Designing a nanobody against a DUF2141 domain protein

An aspartate in one of the target's loops sits among hydrogen-bonding partners from the starting nanobody, beside a stretch of strands rich in aromatic side chains. The target is a DUF2141 domain-containing protein from Spirosomataceae. All structures and binding outcomes here are model predictions, and experiments might show otherwise.

Target sequence: MSIFLAALLALPRPAPNPPNKATLTVEIRNIRDNEGRIQLGLFKPSAGFPDKAKPFDTRMIAATKGSVQLVFAVEPGEYALAAYHDINSNGKLDTRLLGIPKEPYGFSNNVRPRMSAPSFADCKVVIGHDNKVIHIQLK

Starting nanobody: QVQLVESGGGLVQAGGSLRLSCAASGSTSSFLSMGWYRQAPGKQRELVAAIILGFIRRYADSVKGRFTLSRDNAKNTVYLQMNSLKPEDTAVYYCNVRNILDYWGQGTQVTVSS

Backbone model:
């Protein structure tokens, strides 16, 4: 019986976005290993971004060396994104505290912090009615 | 510079609760992470719980379901609510905050007696 194979070959198309939403595709790059998960936060304008604001939406995917893609359906507006490679999320927490490797992170517009985390304005991405693709480099 | 003030440690019987707090002062800059580590005698210091980028929470497996990390953004303070405490939770608990640099508290002793 080939019902399973036929079902795989005939998978339905993804549902279209609701009216007035665009697809924001985020490619997370420079993933150095297959351990753990990539966590991504999507934020609306806030003076508290990134660490004192609640994300509007979040995504999480298993880490794959190289890159992964994560997708949001969003209304037109201004957004910022923060990404984190949570290397130990699928296993035991790293118990070696001294010299703990800093886990990679990234922000939209690839802003690199100098003294503190960047502002929303530094990371701002404007989404209109058209689909958009952005890239975030982890470092 | 960032200064960390830890409080809330002490002696408690097994099954009891404690709430640790860590207030960060000296800077109003954002932090990439805030959290708690612990070190028992003869053991390496280990992560207990952390908030990363404000929305990602990590817990050691040994404390999941018993410990809850929370944050008061206005006070730049992170809290660790420790419930159902066990003797193996006995350790010095250290606050850690991270931006470009790591900052550590001096530690607060938690002792859980049977």
């Amino acid at each position: 019986m080939s019902i399973f194979l036929a079902a795989l070959l005939a998978l339905p198309r993804p549902a279209p976005n609701p009216p007035n939403k665009a697809t924001l595709t985020v490619e997370i790059r420079n993933i150095r290993d297959n351990e753990g998960r990539i966590q991504l936060g999507l934020f609306k304008p806030s003076a508290g971004f990134p660490d004192k604001a609640k994300p509007f939406d979040t995504r999480m995917i298993a880490a794959t060396k190289g890159s992964v893609q994560l997708v949001f359906a969003v209304e037109p507006g201004e957004y910022a994104l923060a990404a984190y490679h949570d290397i130990n999320s699928n296993g035991k927490l790293d118990t070696r505290l001294l010299g703990i490797p800093k886990e990679p992170y990234g922000f939209s517009n690839n802003v690199r912090p100098r003294m503190s985390a960047p502002s929303f304005a530094d990371c701002k991405v404007v989404i209109g009615h058209d689909n958009k693709v952005i890239h975030i480099q982890l470092k | 510079q960032v200064q960390l003030v830890e409080s809330g440690g002490g002696l408690v019987q097994a099954g009891g609760s404690l709430r640790l707090s860590c207030a960060a002062s000296g800077s109003t800059s954002s932090f990439l992470s805030m959290g708690w580590y612990r070190q028992a005698p003869g053991k390496q210091r280990e992560l207990v719980a952390a908030i990363i980028l404000g929305f990602i929470r990590r817990y050691a497996d040994s404390v999941k379901g018993r410990f809850t990390l929370s944050r008061d953004n206005a006070k730049n303070t992170v809290y660790l609510q420790m419930n159902s405490l066990k003797p193996e939770d006995t350790a010095v608990y250290y606050c850690n905050v991270r931006n470009i640099l790591d900052y550590w508290g001096q530690g607060t002793q938690v002792t859980v007696s049977s």

Residues are numbered sequentially along each chain, not by an antibody scheme. Every swap is in the binder, whose binding loops are CDR1, CDR2 and CDR3. Each candidate is built from and compared with the parent, the best design so far.

1. What happens when Met34 goes to Lys in CDR1? The candidate comes out ahead in the prediction and becomes the parent. Methionine has no steady target contact, whereas lysine lies against target Asp51 and forms a salt bridge, a likely source of the gain. Nearby, binder Ser30 gains a backbone hydrogen bond with target Ala117, and binder Leu32 settles against target Pro113 and Ala117.

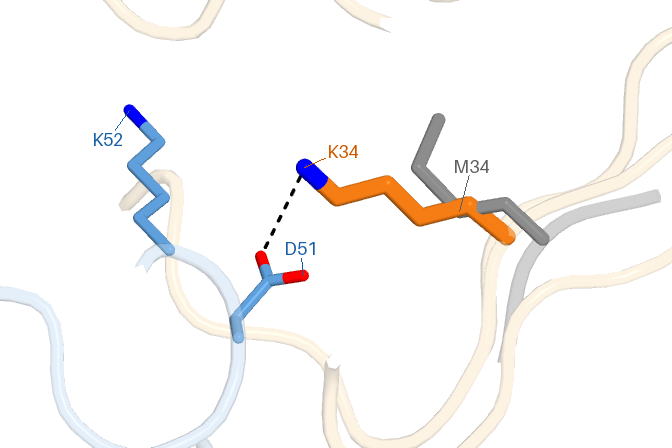
Met34 to Lys near target Asp51 and Lys52, with the old side chain gray, the new one orange and target residues blue. In every panel, a dashed line is a polar contact in that particular model; only those that persist from model to model count as bonds in the text.

2. How do Ser30 to Asn, Ile56 to Val and Arg58 to Lys fare together? The modelled interface improves, and all three carry forward. In CDR1, Asn30 keeps serine's bond with target Ala117 and adds hydrogen bonds to the backbone of target Phe49 and Asp51. In CDR2, Val56 still meets target Gln39 and Tyr84. Lys58 loses arginine's hydrogen bond to that tyrosine but keeps the salt bridges with target Asp86 and Glu103. Asparagine's added bonds may help, though no swap is isolated.

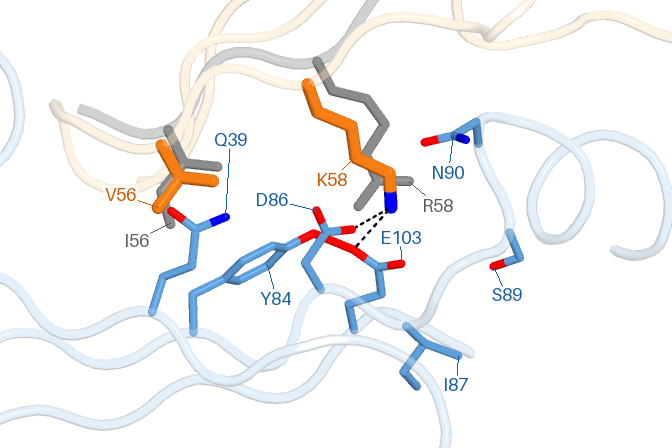
Arg58 to Lys and Ile56 to Val near target Gln39, Tyr84, Asp86 and Glu103.

3. What about Leu53 to Trp, Gly54 to Asn, Phe55 to Tyr and Lys58 to His, all in CDR2? This candidate falls far behind in the prediction, with no reliable placement on the target. In the parent, Leu53 rests on target Ala82, Tyr84 and Phe107, and Phe55 fills a pocket around target Gly41. Larger side chains may crowd this area, and histidine is usually uncharged, but there are no new contacts to check.

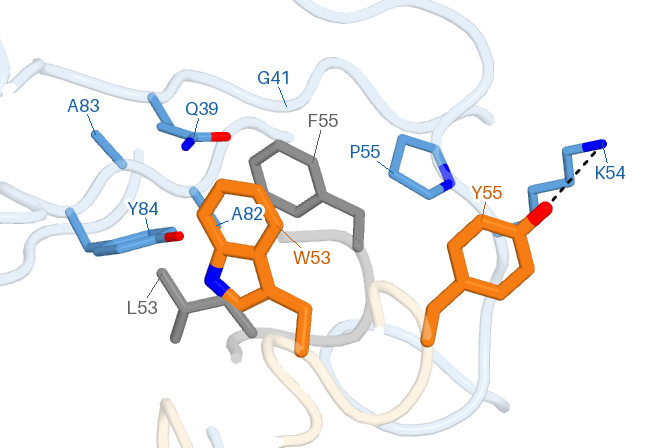
Leu53 to Trp and Phe55 to Tyr near target Gln39, Gly41, Ala82 and Tyr84.

4. What does Ile100 to Val do in CDR3? The prediction stays about level, so the parent remains. Both branched, nonpolar side chains touch target Pro113, Arg114 and Met115, suggesting that isoleucine's extra carbon adds little.

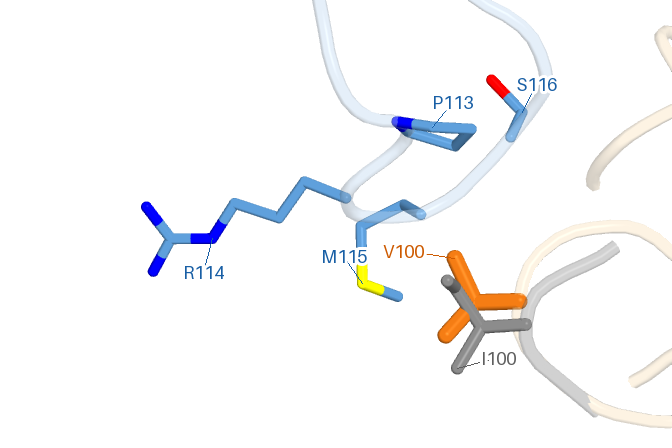
Ile100 to Val near target Pro113, Arg114 and Met115.

5. What follows from Ser29 to Leu, Lys34 to Asn and Ile100 to Gln? The candidate underperforms in silico and is set aside. Leu29 gains a hydrogen bond from its backbone to target Lys52, but Asn34 replaces the salt bridge to target Asp51 with a neutral hydrogen bond. Polar Gln100 keeps target Arg114 while losing Pro113 and Met115. Either loss could contribute.

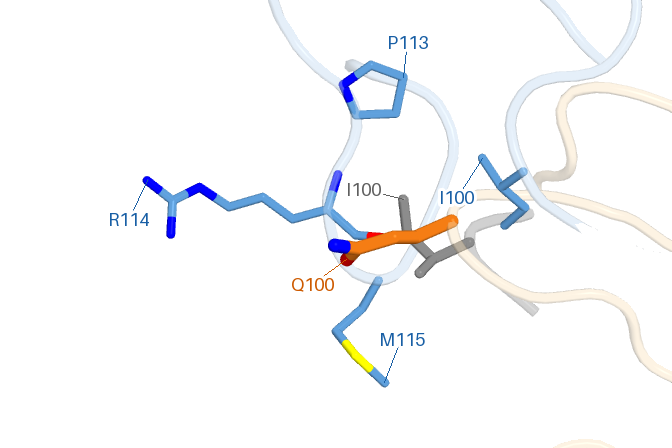
Ile100 to Gln near target Pro113, Arg114 and Met115.

6. How does the binder respond to Phe55 to Leu, Tyr59 to Phe and Ile100 to Val? The modelled interface deteriorates, and the parent stands. Leu55 retains target Gln39, Leu40 and Gly41 but misses Phe43, Pro55, Thr58 and Ala82, which the ring reaches. Position 59 has no steady target contact either way, and Val100 alone makes little difference, so an underfilled pocket is the likeliest cause.

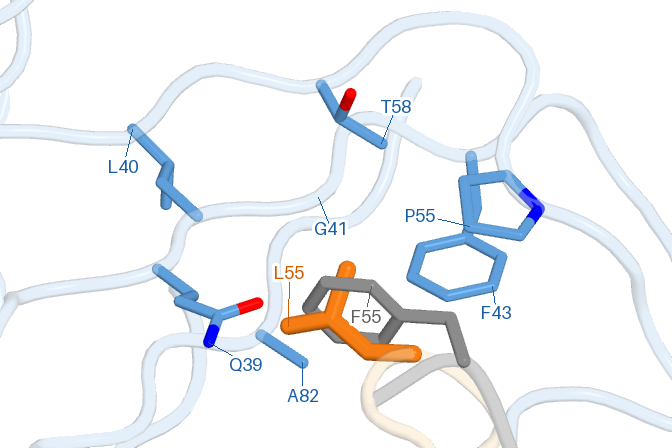
Phe55 to Leu near target Gly41, Phe43, Pro55, Thr58 and Ala82.

7. What is the effect of Asn30 to Tyr? It comes out behind in the prediction and is dropped. The ring lies against target Asp51, Pro113 and Ser116 through Pro118, but asparagine's hydrogen bonds to the target backbone disappear. Binder Leu32 also loses target Pro113 and Ala117. Broader contact apparently cannot replace well-placed polar bonds here.

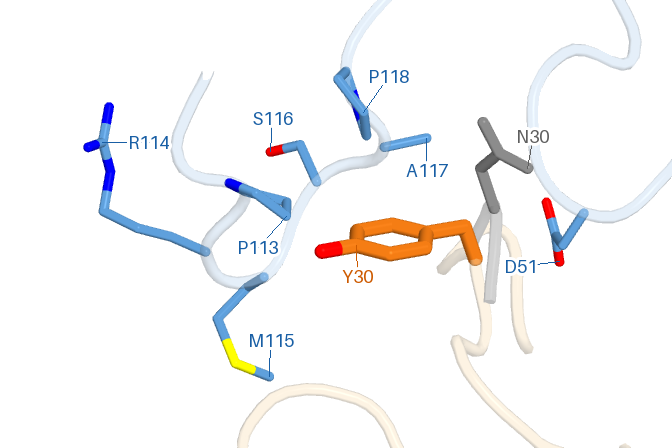
Asn30 to Tyr near target Asp51, Pro113, Ala117 and Pro118.

8. Where do Thr28 to Asp, Ser29 to Thr, Ile100 to Val and Leu101 to Arg lead? This candidate outperforms the parent in silico and replaces it. In CDR1, Asp28 newly touches target Met115, and the backbone of Thr29 bonds to target Lys52. In CDR3, Val100 keeps isoleucine's partners, while position 101 still has no steady target contact. The CDR1 additions may matter, but the credit cannot be divided.

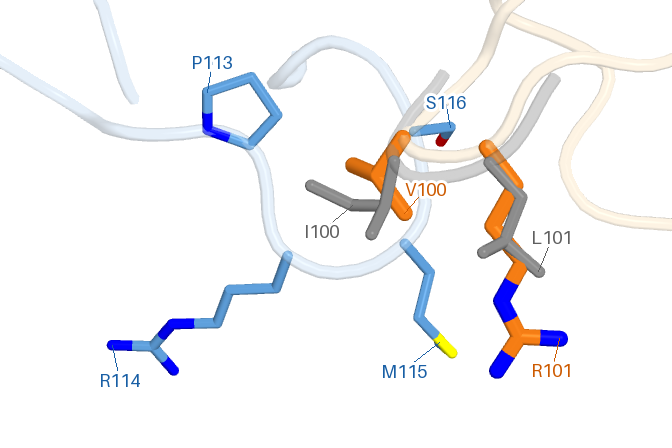
Ile100 to Val and Leu101 to Arg near target Pro113, Arg114, Met115 and Ser116.

9. What comes of Asn30 to Leu, Ile52 to Phe, Leu53 to Phe and Lys58 to Arg? The modelled interface deteriorates sharply, so none is kept. The binder shifts position, and Leu30, whose side chain cannot hydrogen-bond, ends up by target Arg37 and Met60. Phe52 trades target Tyr84 for Asp51, and Phe53 adds target Pro50 and Tyr84. Arg58 pairs with target Asp51 instead of Asp86 and Glu103. So much movement obscures each swap's role.

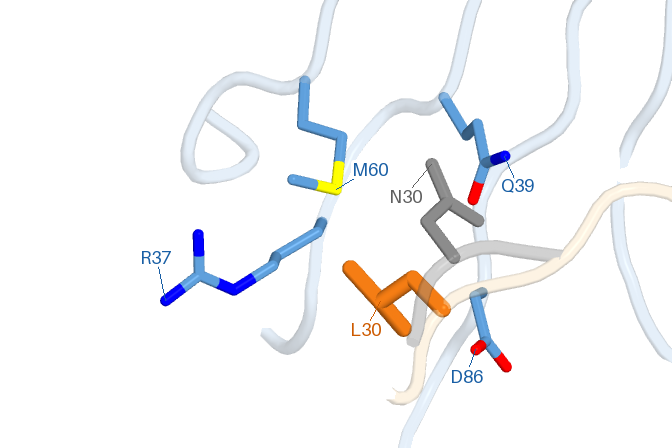
Asn30 to Leu near target Arg37 and Met60, with the old binder laid onto the new pose.

10. How do Leu53 to Val, Tyr59 to Ala and Arg98 to Trp compare? They land far behind in the prediction and are discarded. The shorter Val53 keeps target Ala82 but no longer reaches Phe107. In CDR3, Trp98 gives up arginine's contact with target Pro101 and only grazes Tyr105, while position 59 remains marginal. Thinner packing may account for part of the drop.

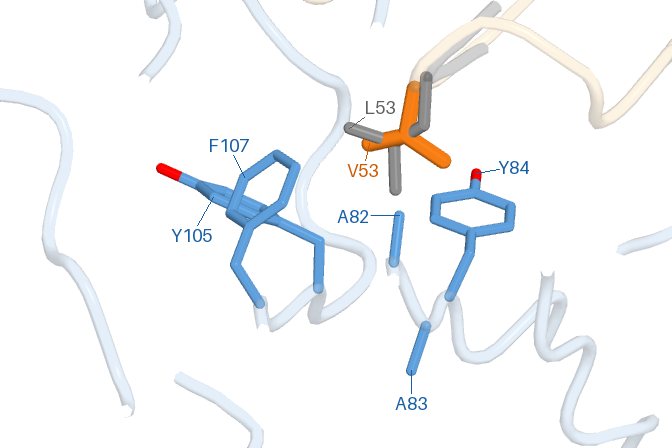
Leu53 to Val near target Ala82, Tyr84 and Phe107.

11. What happens with Asn30 to Tyr, Gly54 to Ile, Val56 to Met and Asp102 to Val? The candidate underperforms badly in silico, leaving the parent in place. Tyr30 again lacks asparagine's hydrogen bonds, and Met56 loses target Tyr84. Ile54 adds contact with target Phe43, Pro50 and Asp51, and Val102 meets target Ile100. The drop exceeds that for Tyr30 alone in an earlier parent, so the other swaps probably contribute.

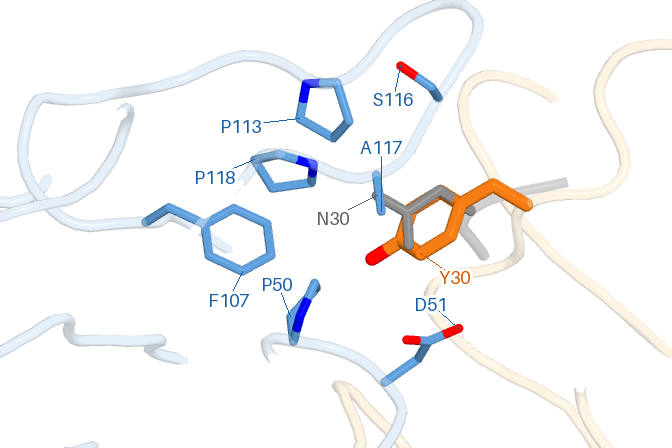
Asn30 to Tyr near target Asp51 and Ala117, with the old binder laid onto the new pose.

12. What do Phe31 to Arg, Leu32 to Phe, Ala50 to Gly and Gly54 to Lys produce? The candidate trails far behind in the prediction and is not kept, with no trustworthy binding position found. In the parent, Phe31 lies against target Asp51 and Leu32 nestles among target Tyr105, Phe107, Pro113 and Ala117, while binder Ala50 and Gly54 make little or no contact. Added bulk may disturb the fit, but the cause is unresolved.

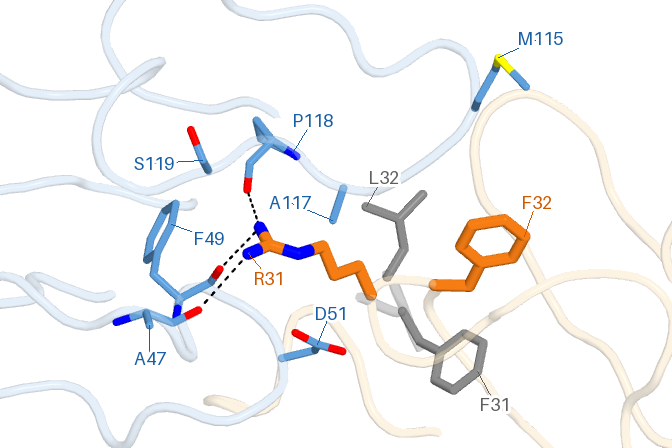
Phe31 to Arg and Leu32 to Phe near target Phe49, Asp51, Met115 and Ala117.

13. How does CDR1 take Asn30 to Asp, Leu32 to Tyr and Lys34 to Arg? The modelled interface deteriorates greatly, and the parent stays. Asp30 forms a salt bridge with target Lys52, but loses asparagine's hydrogen bonds and brings negative charge close to target Asp51, a likely source of repulsion. Tyr32 loses target Pro113, while Arg34 preserves the salt bridge to target Asp51.

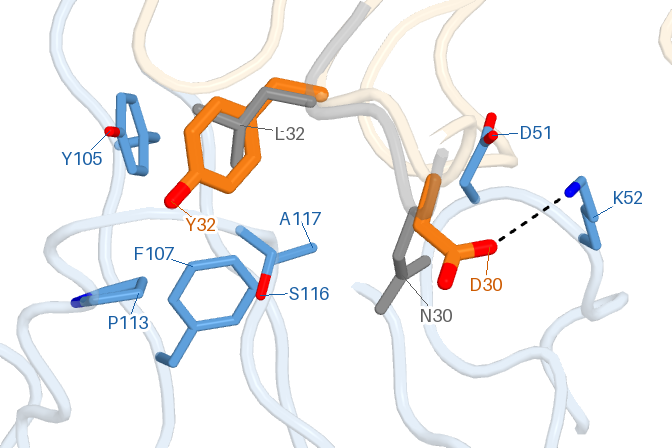
Asn30 to Asp and Leu32 to Tyr near target Asp51, Lys52, Tyr105 and Pro113.

14. What about Asn30 to Gln, Leu32 to Phe, Phe55 to Asp and Asn99 to Gly? In silico, this set underperforms by a wide margin and is dropped. The binder moves, and the longer Gln30 merely brushes asparagine's partners. Phe32 loses target Pro113 and Ala117, Asp55 leaves the pocket for target Lys54, and Gly99 loses target Met115 and Ser116. With losses in every CDR, no single swap can be blamed.

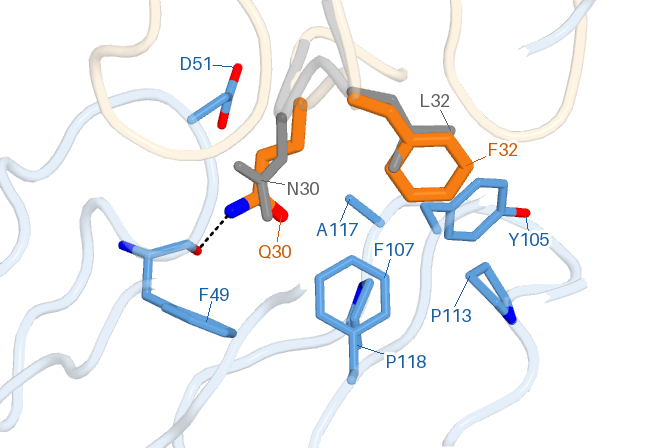
Asn30 to Gln and Leu32 to Phe near target Phe49, Asp51, Phe107 and Ala117.

15. What does Phe55 to Asn do by itself? It comes out far behind in the prediction, so phenylalanine stays. Of the whole pocket, asparagine retains only target Pro55. Over in CDR1, binder Asp28 loses target Met115, and binder Asn30 loses contact with target Ala117. A small polar side chain seems unable to replace the ring as an anchor.

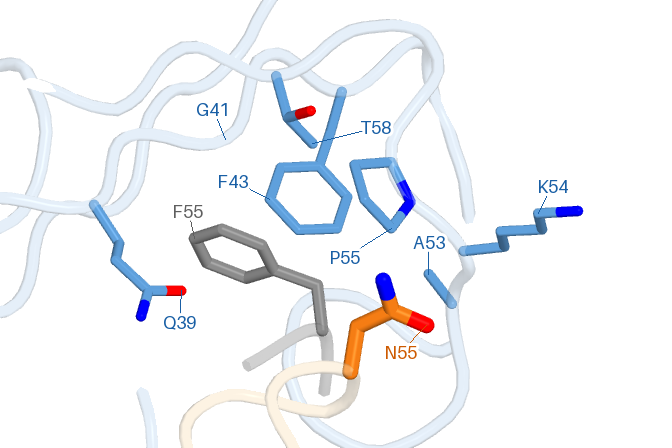
Phe55 to Asn near target Gln39, Gly41, Phe43, Pro55 and Thr58.

16. How do Leu53 to Phe, Phe55 to Tyr and Val100 to Ile perform? The modelled interface deteriorates, and the swaps are not adopted. Phe53 adds target Tyr84 and Tyr105, and Tyr55 stays in the pocket, hydrogen-bonding to the backbone of target Gln39, Gly41 and Ala82. Ile100 misses target Pro113, and binder Leu32 loses target Tyr105. Crowding or the cost of burying a hydroxyl may outweigh the gains, but the contacts do not settle it.

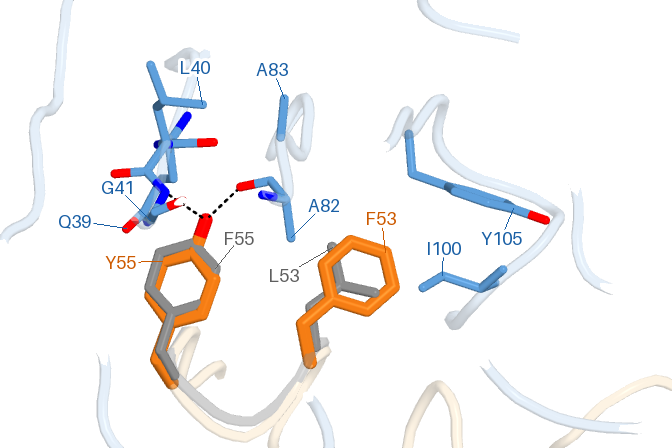
Phe55 to Tyr and Leu53 to Phe near target Gln39, Gly41, Ala82 and Tyr105.

17. What results from Thr29 to Gly, Lys34 to Met and Val100 to Ser? The candidate underperforms heavily in silico and is set aside. Gly29 loses the backbone bond to target Lys52, and Met34 cannot form the salt bridge with target Asp51. Ser100 bonds to the backbone of target Arg114 but gives up Pro113 and Met115. The first candidate suggests that losing the lysine is part of the cost.

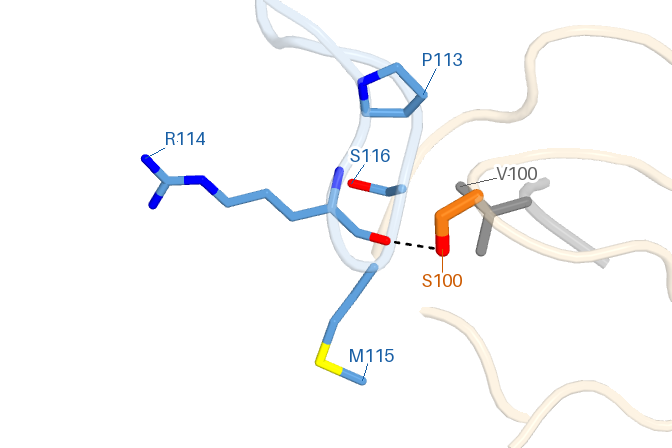
Val100 to Ser near target Pro113, Arg114 and Met115.

18. Where do Thr29 to Asn, Asn30 to Ser and Lys58 to Tyr leave the design? It ends up far behind in the prediction, and the parent holds. Asn29 keeps the backbone bond to target Lys52, but the shorter Ser30 only skims the target loops that asparagine bonds to. Tyr58 touches target Asn88 and forfeits the salt bridges with Asp86 and Glu103. Both losses plausibly contribute.

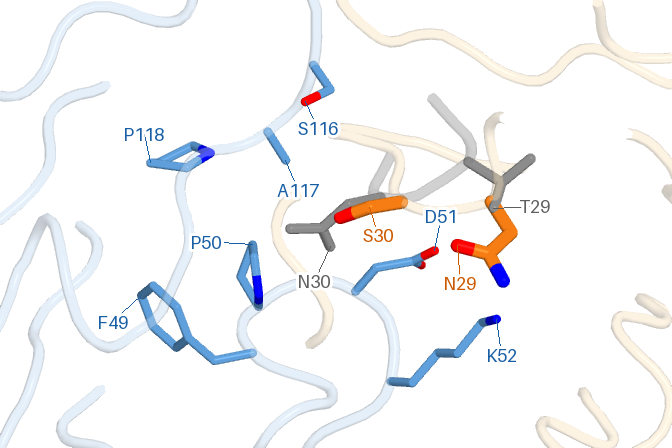
Asn30 to Ser and Thr29 to Asn near target Phe49, Asp51, Lys52 and Ala117.

The best design overall is candidate 8, which comes out far ahead of the start in the prediction and has a confidently modelled interface. It combines Thr28 to Asp, Ser29 to Thr, Ser30 to Asn, Met34 to Lys, Ile56 to Val, Arg58 to Lys, Ile100 to Val and Leu101 to Arg.

Final nanobody: QVQLVESGGGLVQAGGSLRLSCAASGSDTNFLSKGWYRQAPGKQRELVAAIILGFVRKYADSVKGRFTLSRDNAKNTVYLQMNSLKPEDTAVYYCNVRNVRDYWGQGTQVTVSS

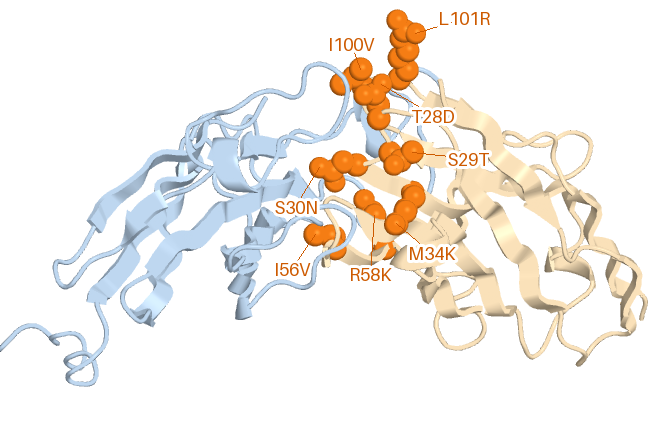
The whole final complex, with the target pale blue, the binder pale orange and side chains that differ from the start as orange spheres.

What does this target want from a binder? Single swaps give the clearest evidence. The predictions favor lysine at binder position 34 to pair with target Asp51, asparagine at 30 to bond to the backbone of target Phe49, Asp51 and Ala117, and phenylalanine at 55 to fill the pocket around target Gly41 and Phe43. At binder position 100, valine and isoleucine serve about equally against target Pro113, Arg114 and Met115.

Grouped swaps suggest keeping a positive charge at binder position 58, facing target Asp86 and Glu103, and leucines at 32 and 53 against target Phe107 and its neighbors. The predictions generally disfavor aromatic bulk at binder positions 30, 32 and 53, larger residues at 54, smaller or more polar ones at 55, polar ones at 100, and negative charge beside target Asp51.